# Mutations in a minibinder designed against a Trp operon repressor homolog

The target was a Trp operon repressor homolog from Gammaproteobacteria.

Target sequence: MPDTQWNQLTELLHKQSNAGDLEKLLMILLAPEERDSVASRLSVLKALLAGQQSQRQLAAELGVSIATITRGSNNLKSLDAADKEFLIKQFGMSK

Starting binder sequence: MSMTPEEYRRQIRQLGRNIRRSRRRLAASGGEEAEFIRNNLEIARFMREYARQSRRARRRAAAAQ

Structure prediction before any mutation:
């Protein structure tokens, strides 16, 4: 993955001053299936942090394969402490 | 957005309940389901310790005022 292109992307996303403009940019940059994939990953991470459902319940509820749930679970477990703390701050609060 | 010490206390209690429930389910599970539950337990324990540390930090900050 080229670091320069990635940095340009993250800097452009960071410049957006409101959710409407950010959404517009993402709709331009991502194909429909890519948007669905990213949104699904977000939903999987949030459900895994809640920790209340079985693999089968999550797959059925979120419309993804059990393999996708298993990969997400293993990826979340493997994150270092700083990244886990970051995710908890983003999703671990009631709001 | 920061949480209050009481919000952290509530989260710690909820995580404790979730951990106990998951440990019981793990005892009755095998294979991929057991591995999934073990992952959930590891994450929940991490979250609980993080909440405990965060609550202690918020209480220390309040005491310093």
């Amino acid at each position: 993955m080229p670091d320069t292109q990635w940095n340009q992307l993250t800097e452009l996303l960071h410049k957006q001053s409101n959710a409407g403009d950010l959404e517009k940019l993402l709709m331009i940059l991502l194909a429909p299936e890519e948007r669905d994939s990213v949104a699904s990953r977000l939903s999987v991470l949030k459900a895994l942090l809640a920790g209340q459902q079985s693999q089968r319940q999550l797959a059925a509820e979120l419309g993804v394969s059990i393999a996708t749930i298993t990969r997400g679970s293993n990826n979340l477990k493997s994150l270092d402490a700083a990244d886990k703390e970051f995710l908890i701050k983003q999703f671990g609060m009631s709001k | 957005m920061s949480m209050t010490p009481e919000e952290y206390r509530r989260q710690i209690r909820q995580l404790g309940r979730n951990i106990r429930r998951s440990r019981r389910r793990l005892a009755a599970s095998g294979g991929e389901e057991a591995e999934f539950i073990r992952n959930n337990l590891e994450i929940a324990r991490f979250m609980r310790e993080y909440a405990r540390q965060s609550r202690r930090a918020r209480r220390r900050a309040a005491a310093a005022q």

None of these binders was made or assayed; all structures and outcomes are computed predictions.

## 1. Y50D

The Y50D mutation, in binder helix 2, underperformed the starting sequence in silico. Y50 had rested against target E85 and I88, whereas the variant could not be placed reliably on the target. Aspartate probably removed useful cover from I88 while bringing a negative charge close to E85.

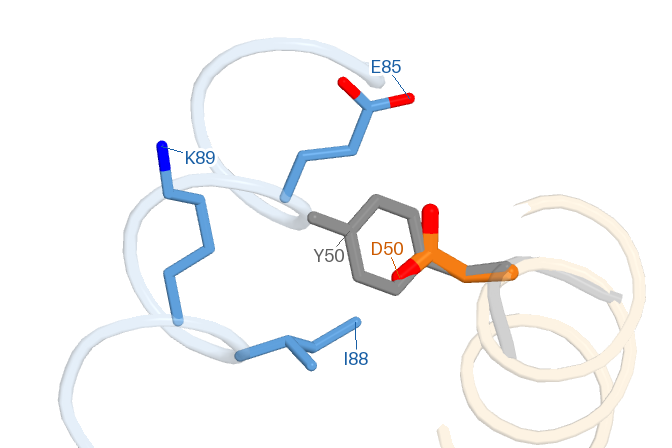
Y50D overlaid on the earlier pose near target E85, I88 and K89, with the old side chain in gray, the new one in orange and target residues in blue. Each close-up shows one of several predicted models, with close polar atoms joined by dashes; a bond that most other predictions lack is treated as absent in the text.

## 2. E32A

E32A, near the beginning of helix 2, also underperformed the parent sequence, which was still the starting design. E32 had only grazed target Q55, yet the alanine variant had no dependable binding mode. So slight a contact did not explain the loss.

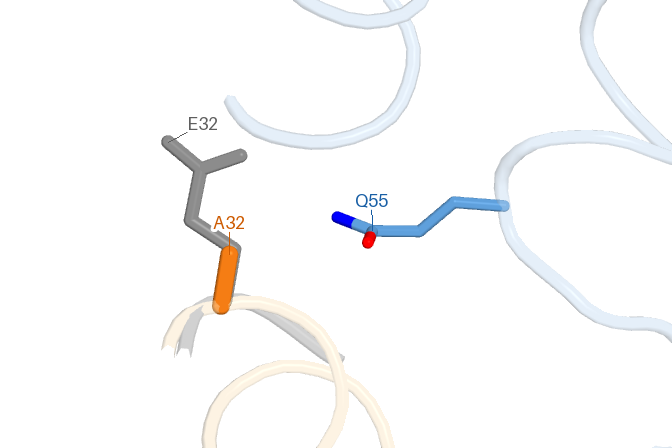
E32A superimposed on the parent pose, beside target Q55.

## 3. M47F

With M47F in helix 2, the binder underperformed by a wide margin in silico. M47 had packed against the hydrophobic target residues L49 and I88, and the arrangement of the complex became uncertain after the change. Phenylalanine is also nonpolar, so its rigid ring may have been the wrong shape for a space that suited flexible methionine.

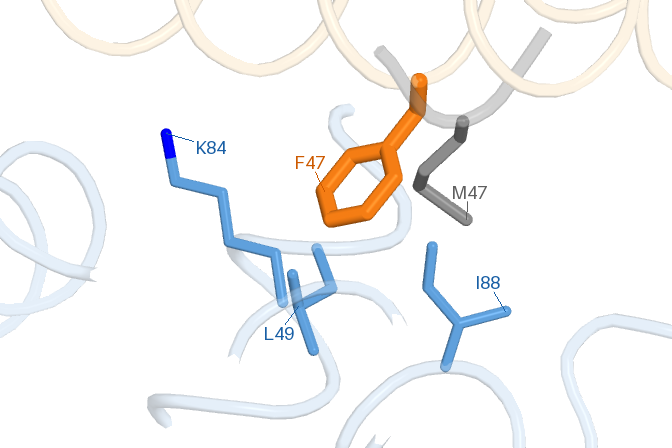
M47F with target L49, K84 and I88.

## 4. N39Q

The helix 2 mutation N39Q greatly underperformed the parent sequence. N39 had formed hydrogen bonds with target S73 and N74 and leaned on K77; no trustworthy complex emerged with glutamine. The amide was retained but extended by a methylene group, which suggested that these bonds depended on the shorter reach of asparagine.

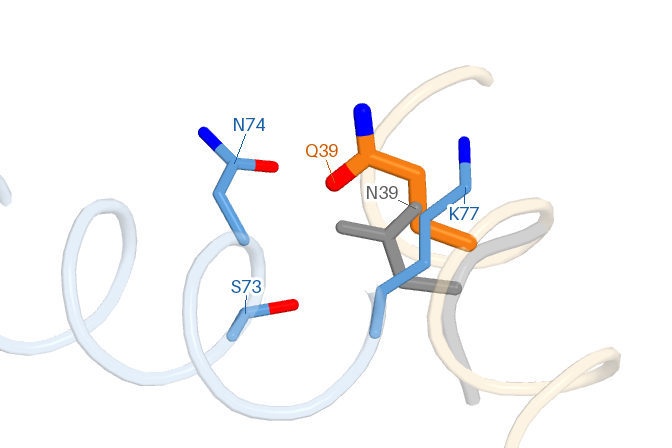
N39Q laid onto the parent pose, with target S73, N74 and K77.

## 5. E42M

E42M, one turn further along helix 2, underperformed heavily in silico. E42 had lain against target K77, and the methionine variant lacked a well-defined position on the target. Although no salt bridge was modelled for E42, its negative charge may have complemented the lysine in a way that a nonpolar side chain could not.

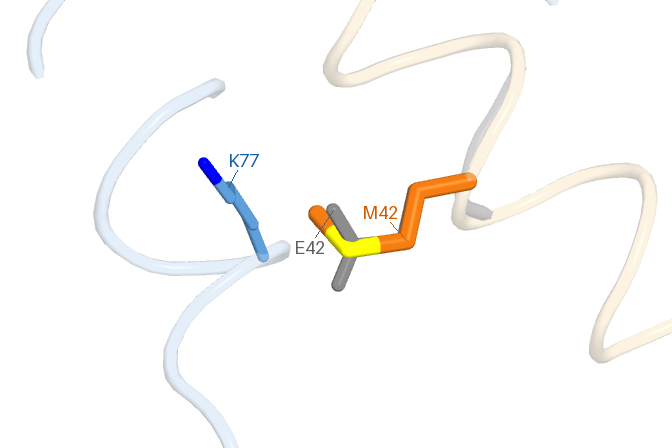
E42M on the parent pose, next to target K77.

## 6. F36R

Introducing F36R into helix 2 gave a variant that underperformed severely. F36 had nestled among target L48, S54, Q55, I69 and S73, while the contacts of arginine could not be assigned with confidence. A long, charged side chain was probably a poor match for a site lined partly by leucine and isoleucine.

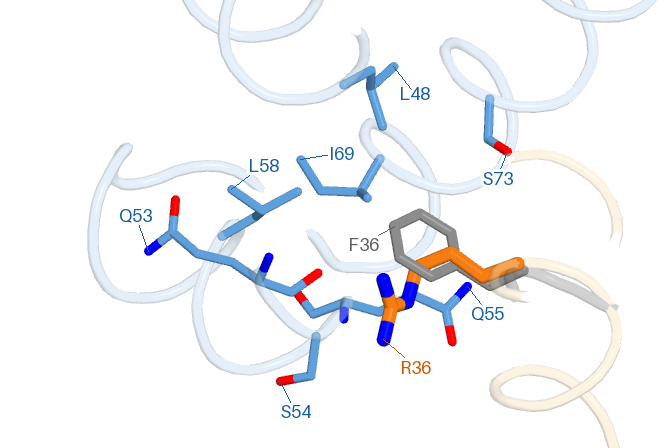
F36R overlaid on the parent pose among target L48, Q53, S54, Q55, L58, I69 and S73.

## 7. E32D

The conservative helix 2 mutation E32D underperformed the parent sequence in silico. The glancing contact of E32 with target Q55 gave way to an uncertain complex, as it had with alanine. Keeping the negative charge was therefore insufficient. The length of glutamate may have mattered, but the contacts offered no clear cause.

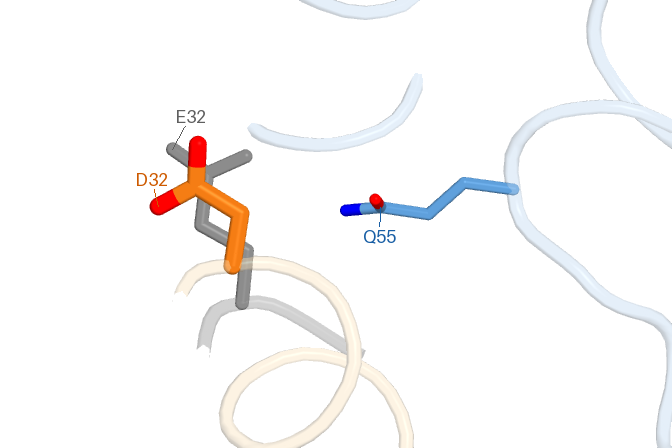
E32D beside target Q55.

## 8. F36N

F36N, in helix 2, underperformed as well, though by less than F36R. The ring that had spanned the target site between L48 and I69 was lost, and the binder no longer docked convincingly. Both results at this position were consistent with a need for nonpolar bulk, which a small polar amide lacks.

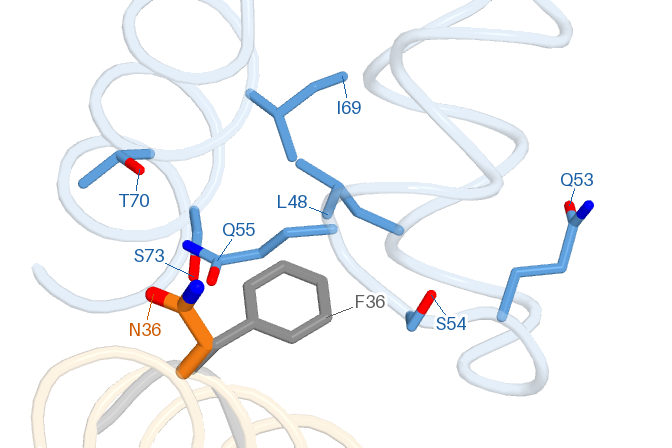
F36N superimposed on the parent pose, with target L48, Q53, S54, Q55, I69, T70 and S73.

## 9. E42Q

In this step, E42Q in helix 2 strongly underperformed the parent sequence. Glutamine is nearly the same size as the glutamate that had touched target K77, yet the variant had no reliable placement. Together with E42M, this pointed to charge, more than shape, as the useful property at position 42.

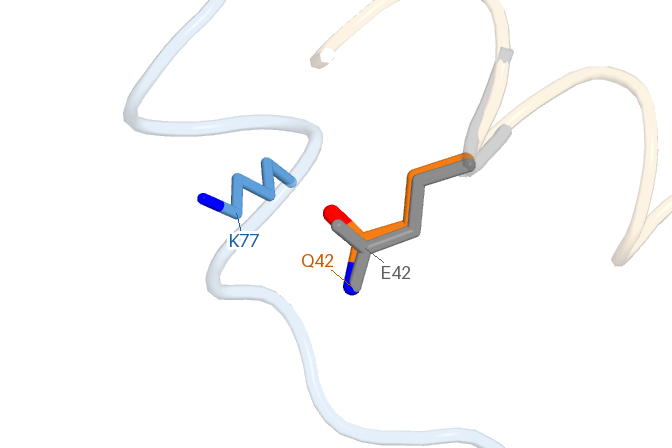
E42Q laid onto the parent pose near target K77.

## 10. M47L

A binder carrying M47L in helix 2 underperformed by a large margin in silico. The packing of M47 against target L49 and I88 was replaced by a poorly determined interface. Since neither branched leucine nor aromatic phenylalanine could stand in, this patch appeared to favor a long, unbranched side chain.

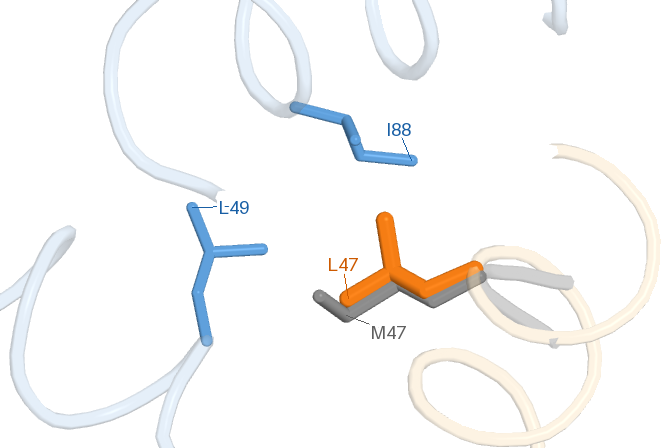
M47L on the parent pose, with target L49 and I88.

## 11. I43M

I43M, in helix 2, greatly outperformed the parent sequence in silico. I43 had packed only against target L76. M43 kept that contact and also reached L49, K84 and I88, while binder N18 in helix 1 came to rest against target Q52.

Methionine is longer and more flexible than isoleucine, which probably let it fill more of the hydrophobic surface that binder M47 already touched. It could also lie along the aliphatic part of target K84. I43M was carried forward into the parent sequence.

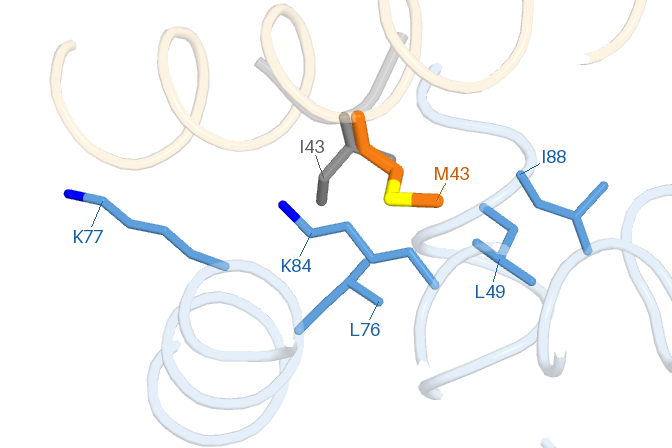
I43M among target L49, L76, K77, K84 and I88.

## 12. F46W

Added to I43M, the helix 2 mutation F46W outperformed the parent sequence in silico. F46 had contacted target A81, K84, E85 and I88, of which W46 retained only A81 and K84. The gains appeared in helix 1, where binder Y8 packed against target M93 and binder Q11 formed hydrogen bonds to the backbone and side chain of target S94.

The larger indole ring may have seated the binder differently, helping helix 1 meet the target's C-terminal loop. Its own contacts did not account for the improvement. The parent sequence now carried both I43M and F46W.

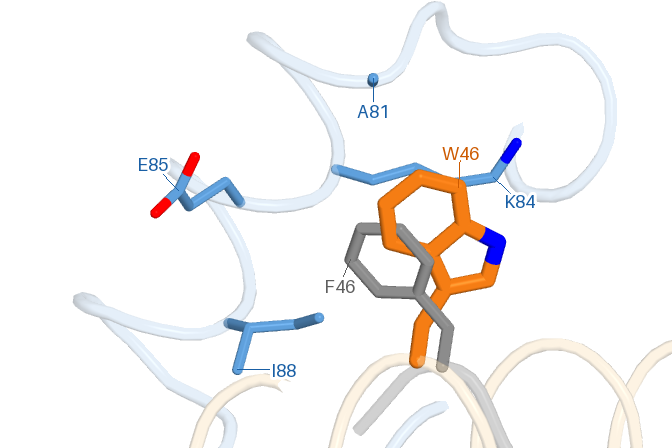
F46W with target A81, K84, E85 and I88.

## 13. Q11M

Q11M, in helix 1, substantially underperformed the new parent sequence. Q11 had packed against target M93 and hydrogen-bonded to S94, whereas M11 merely brushed I88 and M93. Other binder residues lost packing too: Y8 with target M93, N39 with K77, and M43 with I88.

Binder E33 gained contact with target S54 and a hydrogen bond to the Q55 backbone, and binder E42 settled against K77, but these did not compensate. Methionine cannot reproduce the hydrogen bonds of an amide, and their loss plausibly let the wider interface shift.

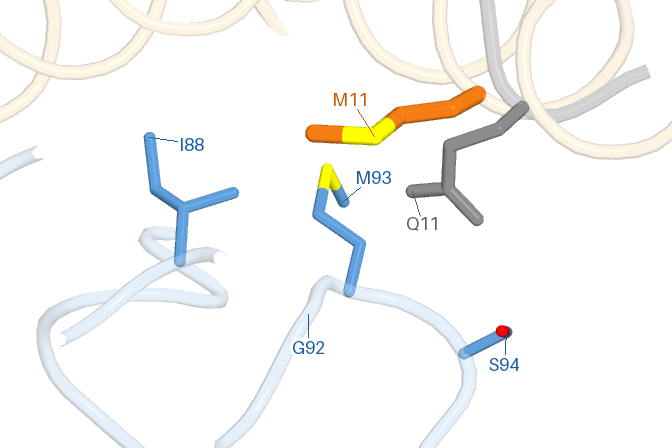
Q11M near target I88, G92, M93 and S94.

## 14. R58A

R58A, toward the end of helix 2, roughly matched the parent sequence in silico. Neither arginine nor alanine made a persistent contact with the target, consistent with a position outside the interface. The mutation was not retained.

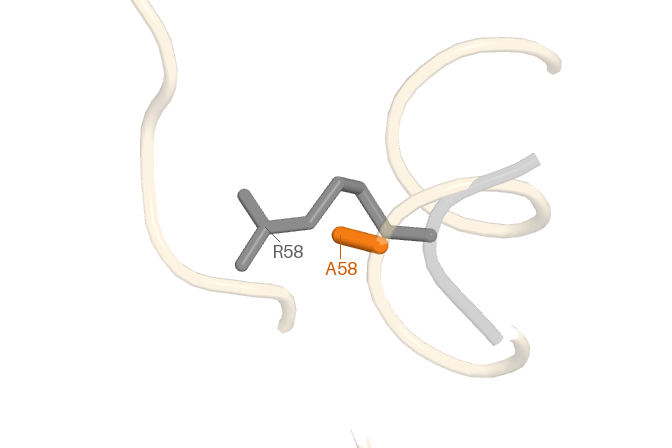
R58A, with no target residue close enough to be drawn.

## 15. N40T

The helix 2 variant N40T underperformed sharply. N40 had sat against G51 in a target loop, and with threonine the binder's orientation was left in doubt. Threonine branches close to the backbone and has a shorter reach, so it may have fitted less well against the main chain that glycine leaves exposed.

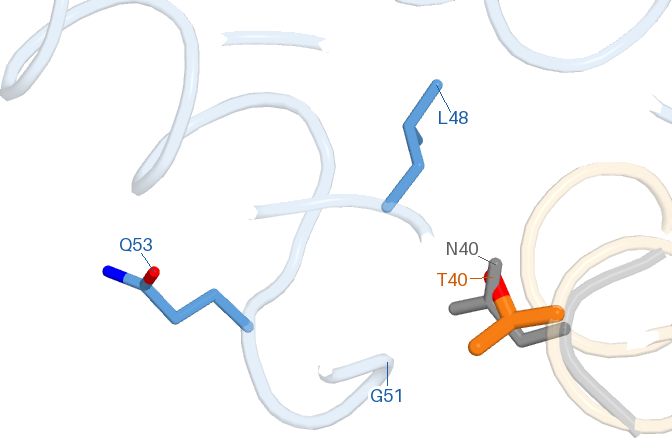
N40T overlaid on the parent pose, with target L48, G51 and Q53.

## 16. E35R

Reversing a helix 2 charge with E35R caused the binder to underperform greatly in silico. E35 had formed a salt bridge with target K77 in the starting design, but had no lasting contact in the parent sequence. The arginine variant yielded no credible complex. Direct contacts did not explain this, although repulsion from K77 was a possible cause.

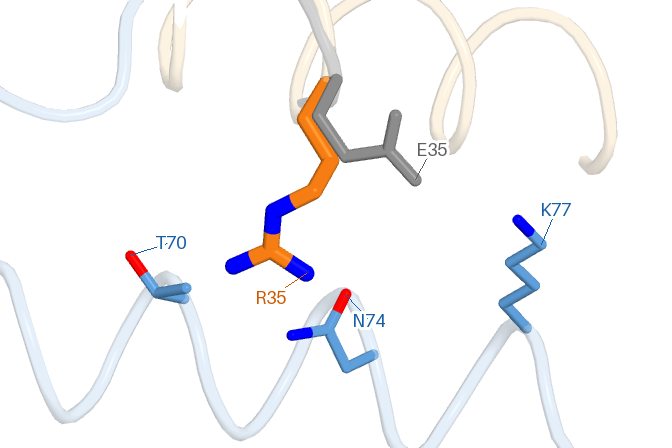
E35R superimposed on the parent pose near target T70, N74 and K77.

## 17. E42K

E42K, also in helix 2, underperformed the parent sequence by a wide margin. E42 had been in only light contact with target K77 and K84, and the lysine variant could not be positioned with any certainty. A positive charge near these lysines was probably unfavorable. As with E42M and E42Q, the result suggested an electrostatic role for the glutamate.

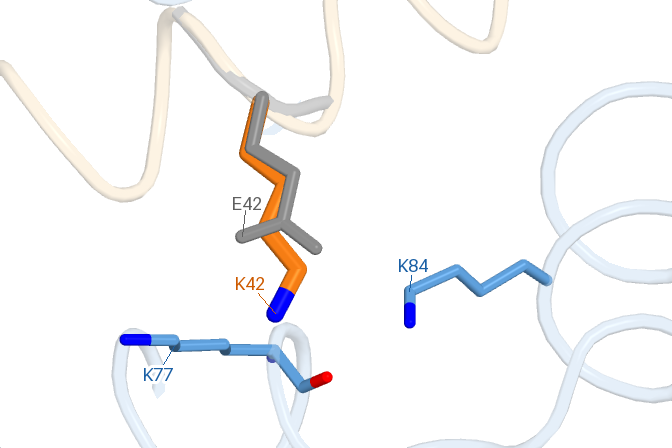
E42K laid onto the parent pose, with target K77 and K84.

## Final design and interface preferences

The best design combined I43M and F46W. It far outperformed the starting sequence in silico, and its interface was predicted with confidence.

Final binder sequence: MSMTPEEYRRQIRQLGRNIRRSRRRLAASGGEEAEFIRNNLEMARWMREYARQSRRARRRAAAAQ

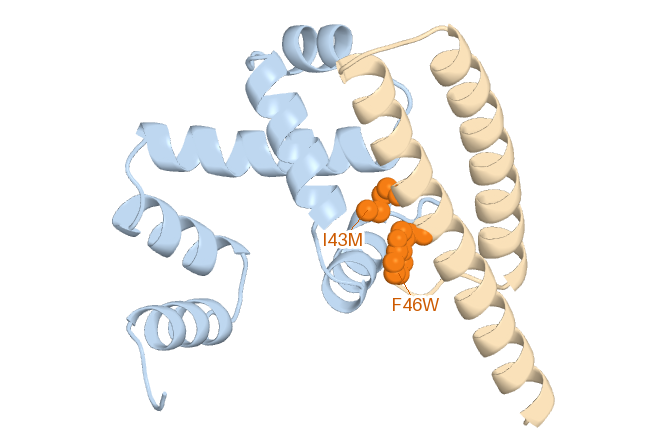
The whole final complex, with the target in pale blue, the binder in pale orange and the mutated side chains M43 and W46 as orange spheres.

The predictions favored a largely hydrophobic face on binder helix 2. Long, flexible methionines at positions 43 and 47 covered target L49 and I88, with M43 extending to L76 and K84, and M47 to G92 and M93. Aromatic residues flanked them: F36 in the site around target L48 and I69, W46 against A81 and K84, and Y50 against I88, K89 and M93.

Amides were preferred at the polar contacts tested. Binder N39 bonded to target S73 and N74, N40 lay against G51, and Q11 bonded to S94. Glutamate was favored at binder positions 35 and 42, probably because of nearby target lysines, and at 32 for less clear reasons. Binder M3, Y8 and A51 also met target M93, and binder N18 and R21 met Q52, but these positions were not varied.

Predicted binding suffered when F36 or Y50 became a nonaromatic polar residue, when M47 became branched or aromatic, when N39 was lengthened, and when Q11 or N40 lost its amide. The predictions also disfavored shortening E32, reversing the charge of E35, and neutralizing or reversing E42. Even conservative exchanges were often costly, which suggested that this target required a close match in side-chain reach and shape as well as in chemistry.